# Refining an antibody Fv against an HTH cro/C1-type protein

The starting design was an antibody Fv set against a largely helical surface of its target, an HTH cro/C1-type domain-containing protein.

Target sequence: MKNKVRELRQAANMTQQQLAELVYVSSRTIISLEKGQYNPSLLLAYRIACVFGTTVENLYCLAENKALEDQQYEDLQ

Starting design: VH: QVQLQQSGPRLVRPSQTLSLTCAISGDSISNRKVYWSWIRQSPSRGLEWLGRTKYLKYAINYYAVSVKSRITVNPDTSRNQFTLQLNSVTPEDTALYYCAREDILKPGSLRIGYWGQGTLVTVSS VL: QSALTQPASVSGSPGQSITISCTGTSSDIGNYNAVSWYQQHPDKAPKVLLYDVSKRASGVSSRFSGSKSGNTASLTISGLQAEDQADYHCSSFPSVTSTVFGGGTKLTVL

Folding the sequences together gives this model.
Amino acid sequence: MKNKVRELRQAANMTQQQLAELVYVSSRTIISLEKGQYNPSLLLAYRIACVFGTTVENLYCLAENKALEDQQYEDLQ
Amino acid sequence: QVQLQQSGPRLVRPSQTLSLTCAISGDSISNRKVYWSWIRQSPSRGLEWLGRTKYLKYAINYYAVSVKSRITVNPDTSRNQFTLQLNSVTPEDTALYYCAREDILKPGSLRIGYWGQGTLVTVSS
Amino acid sequence: QSALTQPASVSGSPGQSITISCTGTSSDIGNYNAVSWYQQHPDKAPKVLLYDVSKRASGVSSRFSGSKSGNTASLTISGLQAEDQADYHCSSFPSVTSTVFGGGTKLTVL
């Protein structure tokens, strides 16, 4: 799932380990979600959004991700 | 009440570092619901946001692209204050500098609710 | 050059209504509702009037109202009074990595 976690973390000069500590996960979890290989729980997404002072909708590009998924469902018809 | 008191030199020579301090009363630098920021104002560019800091376990800093290579904002939890350092100044950095508290009203919503008194910094030989 | 465009000046007579515009792009105003307005009297720090387009800060008169249409936010001052003579600044918060201001508008009350 496309997201801005890496962008916002790097702009703050924050390491993956530092972010992981702030949101109570391993740095491996942060690495995986930054690569789009892991979809976080709602609470984890919200904790990350709170660290950066943004919304889950913005952090995880939900409008864009929904539009892409909607196209996949329409193509199956 | 939240008050922001600025201090620092008002005259800086070109190529030197501009340094200002903002002391906070009535709130904590570690307040999780705000950012602490620096904004400057000049006749030619108006109001210009320079950067913001938020302190949790670590400082979380964001800087304006225009000054990103020269700016540092440091929170100081022991003195309940934050500082601005702007390196390699030129006369174009002459401005009225404000510190501010930016209130996070909800995620994605921000307003500049409190401003310091302002410090006119002149960069000149 | 400011990122948001405001008229340099506007004027009105006591009792009239005036509107100050703030125009940006979809990436700073059109797609976001984090637009704020600040009033600044001479030799004073700015103070917040409106935030989130139309919400008034505590203690701000209902004569001040705000709206947004497309890429343009607007501040309206009704029942204009002499003390409304000041500079007015709009701002936008498109992301935590950026805050942008308009160039400011000087309001003159004739």
């Amino acid at each position: 799932m496309k997201n801005k976690v890496r962008e916002l973390r790097q702009a703050a000069n924050m390491t993956q380990q530092q972010l992981a500590e702030l949101v109570y996960v391993s740095s491996r979890t942060i690495i995986s979600l930054e690569k789009g290989q892991y979809n976080p729980s709602l609470l984890l997404a919200y904790r990350i959004a709170c660290v950066f002072g943004t919304t889950v909708e913005n952090l995880y590009c939900l409008a864009e991700n929904k539009a892409l998924e909607d196209q996949q469902y329409e193509d199956l018809q | 009440q939240v008050q922001l008191q600025q201090s620092g030199p008002r005259l800086v020579r070109p190529s030197q570092t501009l340094s200002l301090t903002c002391a906070i009363s009535g709130d904590s630098i570690s307040n999780r619901k705000v950012y602490w920021s620096w904004i400057r104002q000049s006749p030619s560019r108006g109001l210009e946001w320079l950067g913001r800091t938020k302190y949790l376990k670590y400082a979380i800093n964001y800087y304006a692209v225009s000054v990103k290579s020269r700016i540092t904002v440091n929170p100081d939890t022991s003195r309940n204050q934050f500082t601005l350092q702007l390196n390699s100044v030129t006369p174009e950095d002459t401005a009225l500098y404000y510190c501010a508290r930016e209130d996070i009203l909800k995620p994605g919503s921000l307003r500049i609710g409190y401003w310091g008194q302002g410090t006119l910094v002149t960069v000149s030989s | 050059q400011s990122a948001l465009t405001q008229p340099a000046s506007v004027s009105g007579s006591p009792g009239q209504s005036i509107t100050i515009s703030c125009t940006g792009t979809s990436s700073d105003i059109g797609n976001y509702n984090a637009v704020s307005w600040y009033q600044q009297h001479p030799d004073k720090a700015p103070k917040v009037l409106l935030y989130d387009v139309s919400k008034r800060a505590s203690g701000v008169s209902s004569r001040f109202s705000g709206s947004k249409s497309g890429n343009t936010a607007s501040l309206t001052i009704s029942g204009l009074q002499a003390e409304d003579q000041a500079d007015y600044h709009c701002s936008s918060f498109p992301s935590v990595t950026s805050t942008v201001f308009g160039g400011g508008t000087k309001l003159t009350v004739l």

All structures and binding outcomes here were predicted from modeled complexes, and none was measured. Binder residues are marked HC (heavy chain) or LC (light chain) and numbered sequentially along each chain; unmarked residues belong to the target.

CDR-H2 supplied much of the starting interface. HC L56 lay against V51, HC K57 against L22 and HC I60 against M14, while HC Y58 covered Q18 and L22 and hydrogen-bonded to E21. Framework residue HC Y62 rested on A11 and A12 and bonded to the backbone of L8, and HC Y35 bonded to that of F52. HC P107 met T54 and T55, and LC V96 sat against L8 and G53.

## Trial 1: LC S95→E

Against the starting design, LC S95→E was predicted to make a far better binder. The serine, in CDR-L3, had no stable partner. Glutamate formed a salt bridge with K4, lay along L8 and hydrogen-bonded to N58, so its length and charge probably recruited surface that serine could not reach. Elsewhere, HC K54 gained a hydrogen bond to the C50 backbone. This design became the baseline.

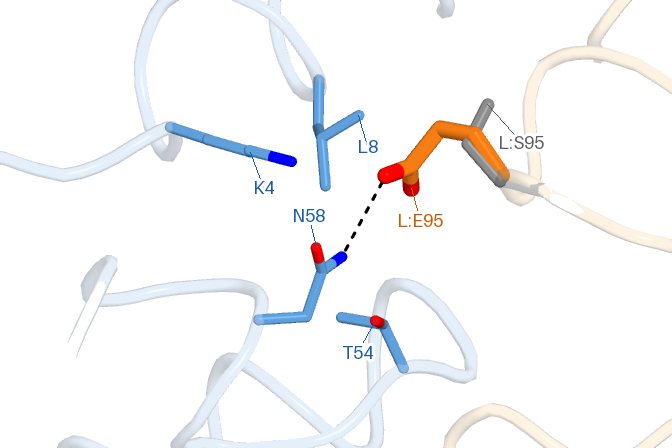
LC S95→E, with the old side chain in gray, the new one in orange and target residues K4, L8, T54 and N58 in blue. Each close-up shows one of several predicted models, with close polar atoms joined by dashes; the text counts only contacts that most of the models share.

## Trial 2: LC V96→N

According to the structural model, LC V96→N sharply decreased binding. This CDR-L3 valine had rested against L8 and G53, whereas the variant could not be placed reliably. Asparagine is similar in size but polar, and probably made a poor partner for the leucine. Valine stayed.

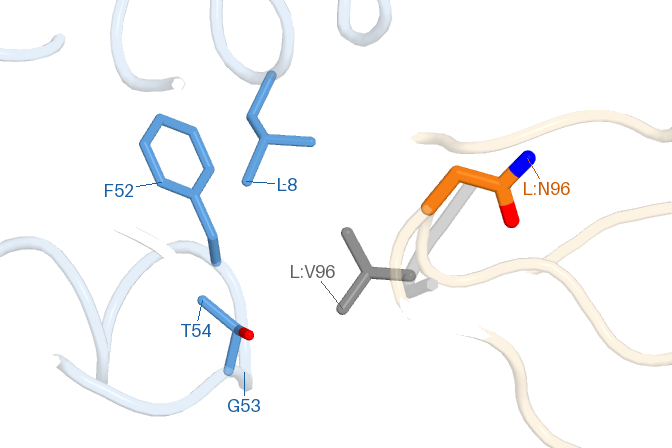
LC V96→N, laid onto the earlier design's pose, with target residues L8, F52, G53 and T54.

## Trial 3: HC N61→Y

With HC N61→Y, the modeled association seemed to deteriorate severely. The CDR-H2 asparagine had only grazed A11 and A12, yet tyrosine left no dependable pose. Such light contact did not explain the loss, though a large ring may have disturbed the neighboring HC I60 and HC Y62. The baseline stood.

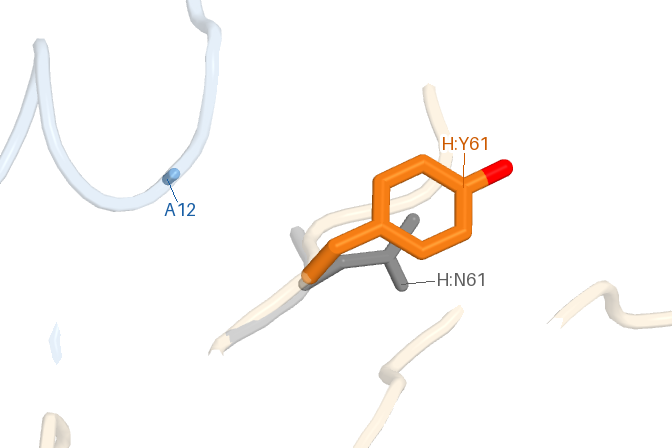
HC N61→Y beside target residue A12.

## Trial 4: HC I60→Y

Compared with the baseline, HC I60→Y was predicted to give a poorer binder. Isoleucine had lain against the nonpolar M14 and V51. Tyrosine kept M14, reached A12 and hydrogen-bonded to the V51 backbone, while HC P107 picked up Y46 and LC V96 picked up F52.

However, HC Y35 and HC K54 lost their backbone bonds to F52 and C50, and HC L56 left V51. The larger ring apparently shifted the interface at a cost the new contacts did not repay, and it was not kept.

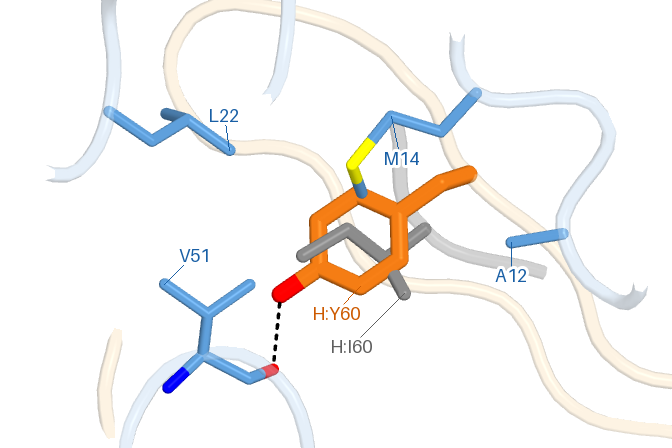
HC I60→Y among target residues A12, M14, L22 and V51.

## Trial 5: HC Y58→M + HC I60→Y

In the model, HC Y58→M + HC I60→Y greatly decreased binding. Methionine retained Q18 but gave up the original ring's contact with L22 and its hydrogen bond to E21. HC Y60 now lay on M14 and L22, and the gains and losses elsewhere repeated those of trial 4. The pair fared worse than HC I60→Y alone, suggesting that the ring and hydroxyl of HC Y58 mattered. Neither replacement was carried forward.

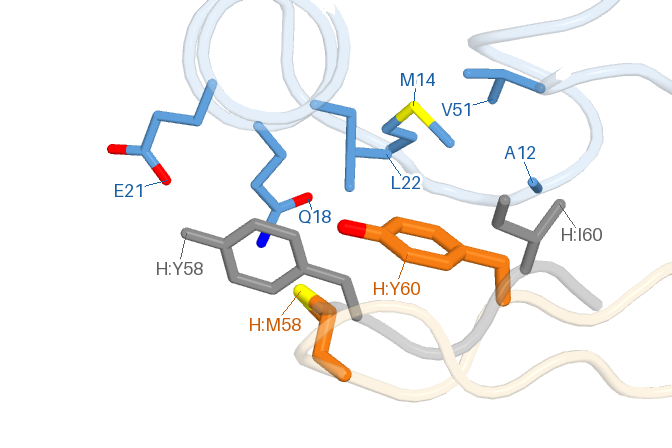
HC Y58→M + HC I60→Y with target residues A12, M14, Q18, E21, L22 and V51.

## Trial 6: HC N61→L

With HC N61→L, the predicted association deteriorated steeply. The asparagine's faint contact with A11 and A12 again gave way to an uncertain pose. Leucine is much smaller than tyrosine, so lost polarity or altered backbone preferences may have mattered as well as bulk. Asparagine remained.

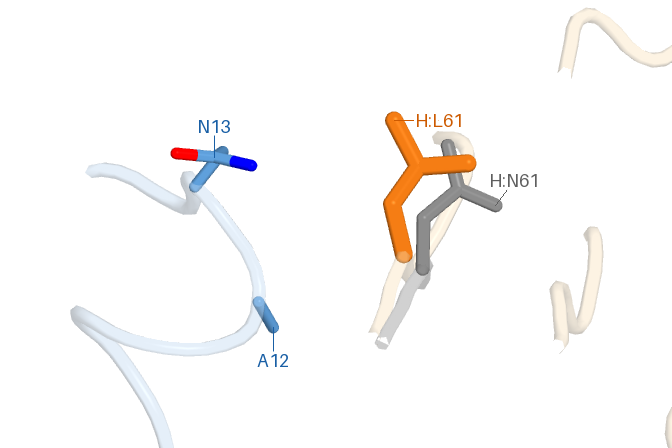
HC N61→L near target residues A12 and N13.

## Trial 7: HC K57→L + LC F93→L

Against the baseline, HC K57→L + LC F93→L was predicted to leave a far poorer binder. In the baseline, HC K57 formed a salt bridge with E21, which leucine exchanged for nonpolar contact with L22. At LC 93, in CDR-L3, neither residue engaged the target consistently. The lost charge pair was a plausible cause, but an effect of LC F93→L within the antibody could not be excluded. Both were dropped.

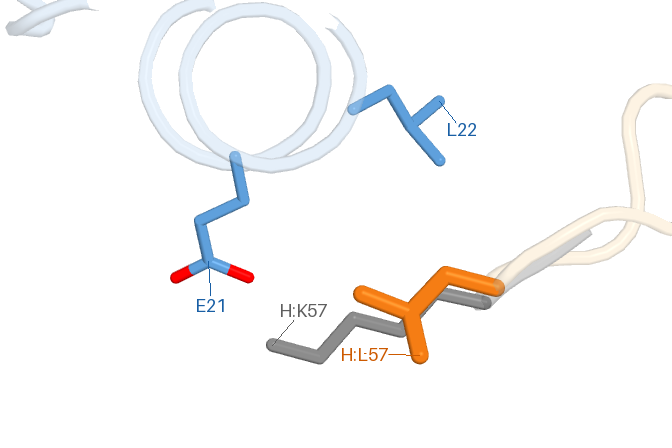
HC K57→L with target residues E21 and L22.

## Trial 8: HC N61→W

According to the model, HC N61→W decreased binding drastically. Where asparagine had brushed A11 and A12, tryptophan gave no trustworthy arrangement to inspect. This fitted the idea that the position tolerated larger, less polar side chains badly, and the baseline was unchanged.

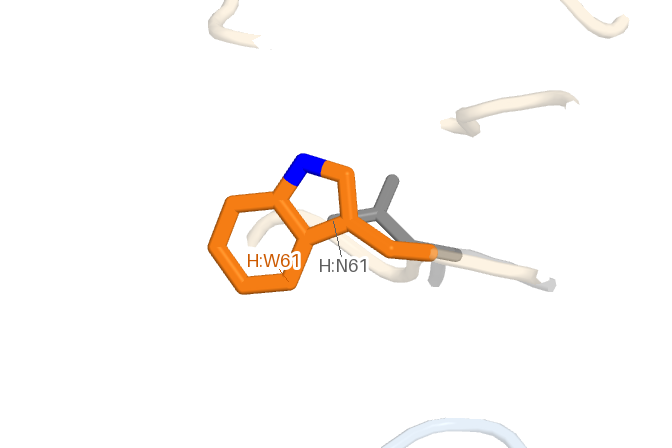
HC N61→W, with no target residue close enough to be drawn.

## Trial 9: HC N61→F

With HC N61→F, the computed association again seemed far weaker, and the replacement was discarded. The pose was once more unresolved, so tyrosine's hydroxyl was unlikely to have been the trouble in trial 3. Given how little it touched A11 and A12, the asparagine more probably served to maintain the shape of CDR-H2.

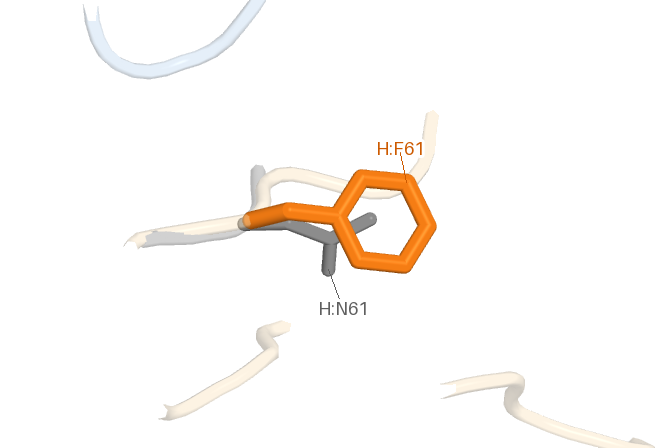
HC N61→F, with no target residue within drawing range.

## Trial 10: HC K106→P + HC L110→R

Relative to the baseline, HC K106→P + HC L110→R was predicted to make a better binder. Neither original CDR-H3 residue had a lasting target contact. The proline had none either, and the arginine only skimmed G53 and T54. Around them, HC Y35 settled against F52 and HC I104 against G53, while HC P107 loosened from T55.

The benefit may have come from a reshaped loop, although it could not be assigned to either replacement alone. Both entered the baseline.

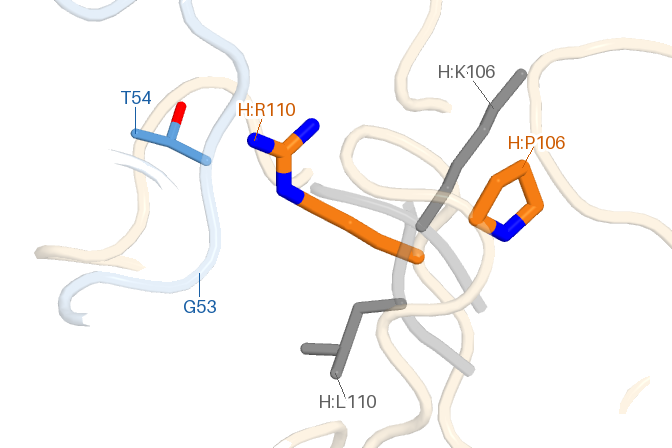
HC K106→P + HC L110→R with target residues G53 and T54.

## Trial 11: HC P107→L

The model indicated that HC P107→L increased binding. Leucine, like proline, made only glancing contact with T55, but HC R110 gained a hydrogen bond to the G53 backbone. Releasing the proline's constraint perhaps let CDR-H3 position the arginine better. The leucine was carried forward.

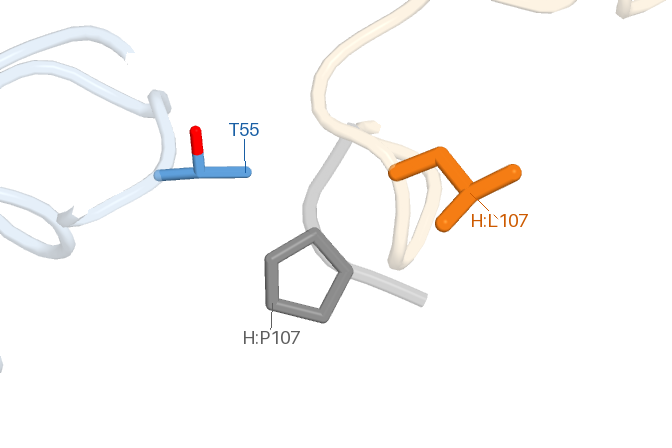
HC P107→L beside target residue T55, with the old binder laid onto the new pose.

## Trial 12: HC K54→Y

With HC K54→Y, the modeled association seemed to deteriorate greatly. The CDR-H2 lysine had hydrogen-bonded to the C50 backbone, whereas tyrosine merely brushed C50 and V51. HC Y35 also lost its packing against F52, HC Y58 its bond to E21, and LC E95 its contact with L8. A flexible amine suits a backbone carbonyl near the end of a helix, and the rigid ring probably both missed that partner and unsettled the wider interface. Lysine stayed.

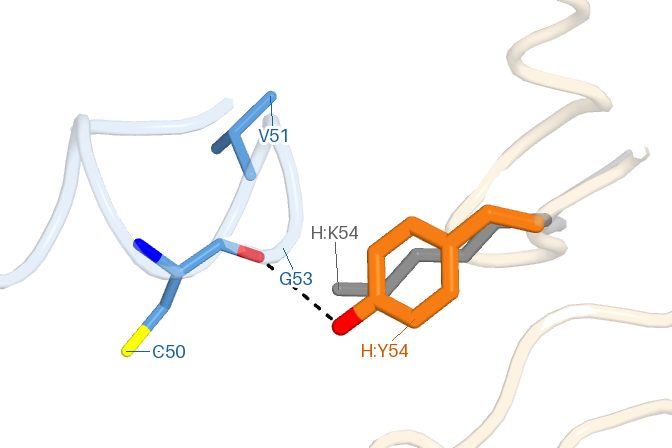
HC K54→Y with target residues C50, V51 and G53.

## Trial 13: HC L56→H + HC L107→N

Against the baseline, HC L56→H + HC L107→N was predicted to leave binding about the same. Histidine kept the contact with L22 but lost V51, and asparagine touched T55 as lightly as leucine had. Both positions appeared to accept some polarity, unless opposing effects canceled. The baseline was retained.

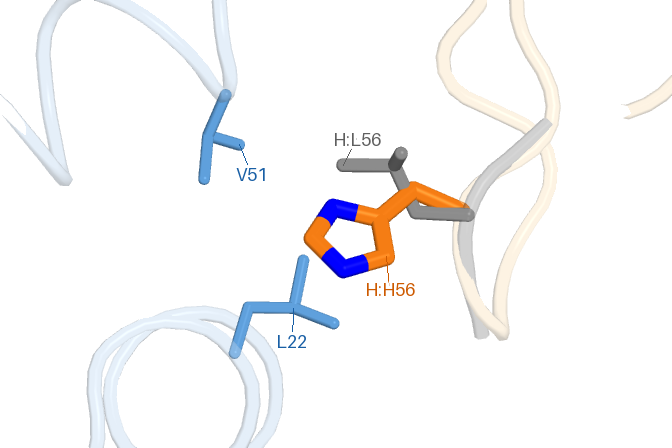
HC L56→H with target residues L22 and V51.

## Trial 14: LC N33→D

According to the model, LC N33→D left binding essentially unaffected. Neither side chain at this CDR-L1 position held a contact with the target, so the added charge presumably had little to act on. It was not adopted.

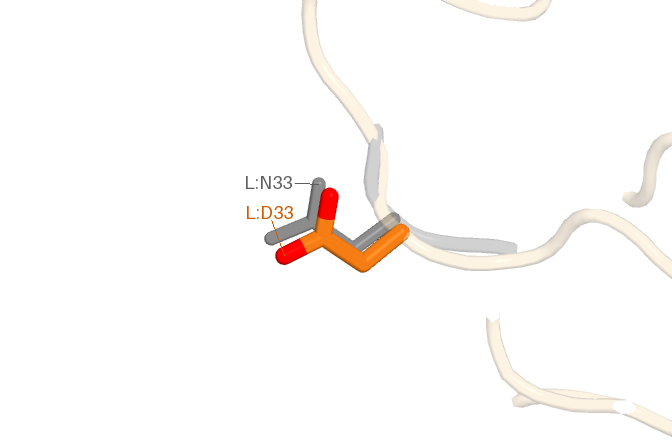
LC N33→D, with no target residue near enough to show.

## Trial 15: HC P106→L

With HC P106→L, the predicted association seemed to hold. Proline grazed T55 in the current baseline and leucine did likewise, suggesting that the proline ring was not essential here. The baseline kept proline.

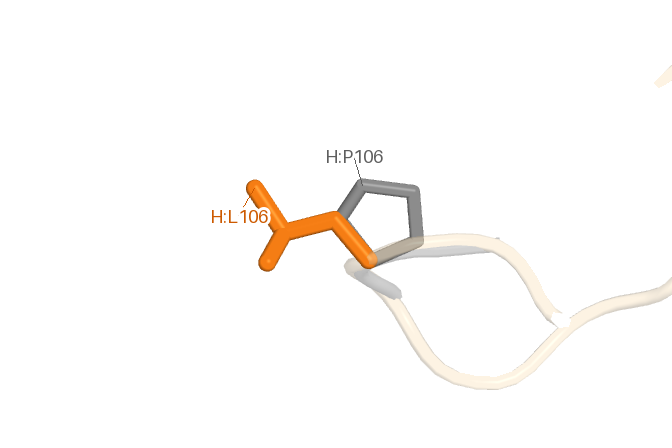
HC P106→L, with no target residue close enough to appear.

## Trial 16: HC P106→Y

Compared with the baseline, HC P106→Y was predicted to give a poorer binder, and it was set aside. Tyrosine lost even the faint contact with T55, which hardly explained the decline. Since leucine had been tolerated, the aromatic ring may have fitted the loop less well.

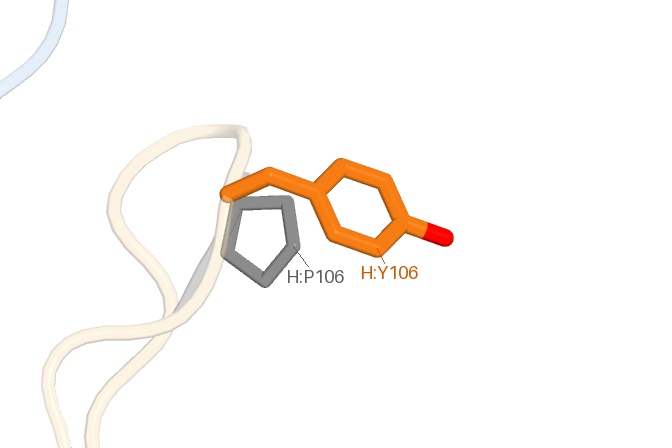
HC P106→Y, with no target residue in drawing range.

## The final design

The best design came from trial 11 and combined LC S95→E + HC K106→P + HC P107→L + HC L110→R. It was predicted to bind far better than the start, with a confidently modeled interface.

Final design: VH: QVQLQQSGPRLVRPSQTLSLTCAISGDSISNRKVYWSWIRQSPSRGLEWLGRTKYLKYAINYYAVSVKSRITVNPDTSRNQFTLQLNSVTPEDTALYYCAREDILPLGSRRIGYWGQGTLVTVSS VL: QSALTQPASVSGSPGQSITISCTGTSSDIGNYNAVSWYQQHPDKAPKVLLYDVSKRASGVSSRFSGSKSGNTASLTISGLQAEDQADYHCSSFPEVTSTVFGGGTKLTVL

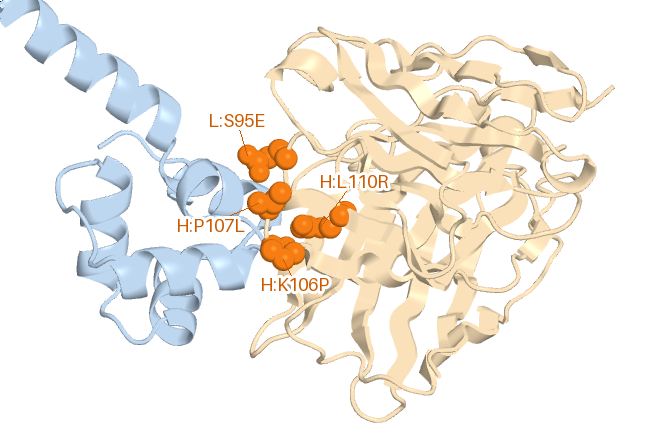
The whole final complex, with the target in pale blue, the binder in pale orange and the side chains that differ from the start as orange spheres.

## What this target wants from a binder

The predictions favored charged and polar partners around a nonpolar patch. The clearest gain was glutamate at LC 95, which reached K4, L8 and N58 despite lying near the like-charged E7. Lysines suited HC 54, facing the C50 backbone, and apparently HC 57, facing E21. Aliphatic side chains suited LC 96, against L8 and T54, and HC 60, against M14 and V51. Tyrosines at HC 35, HC 58 and HC 62 combined packing with hydrogen bonds, although HC 35 and HC 62 were never varied.

In CDR-H3, the predictions favored a loop that brought HC I104 and HC R110 onto G53, with some latitude at HC 106 and HC 107. They disfavored tyrosine at HC 54, HC 60 or HC 106, a polar amide at LC 96, and larger hydrophobic or aromatic residues at HC 61, where asparagine was preferred even though it scarcely met the target.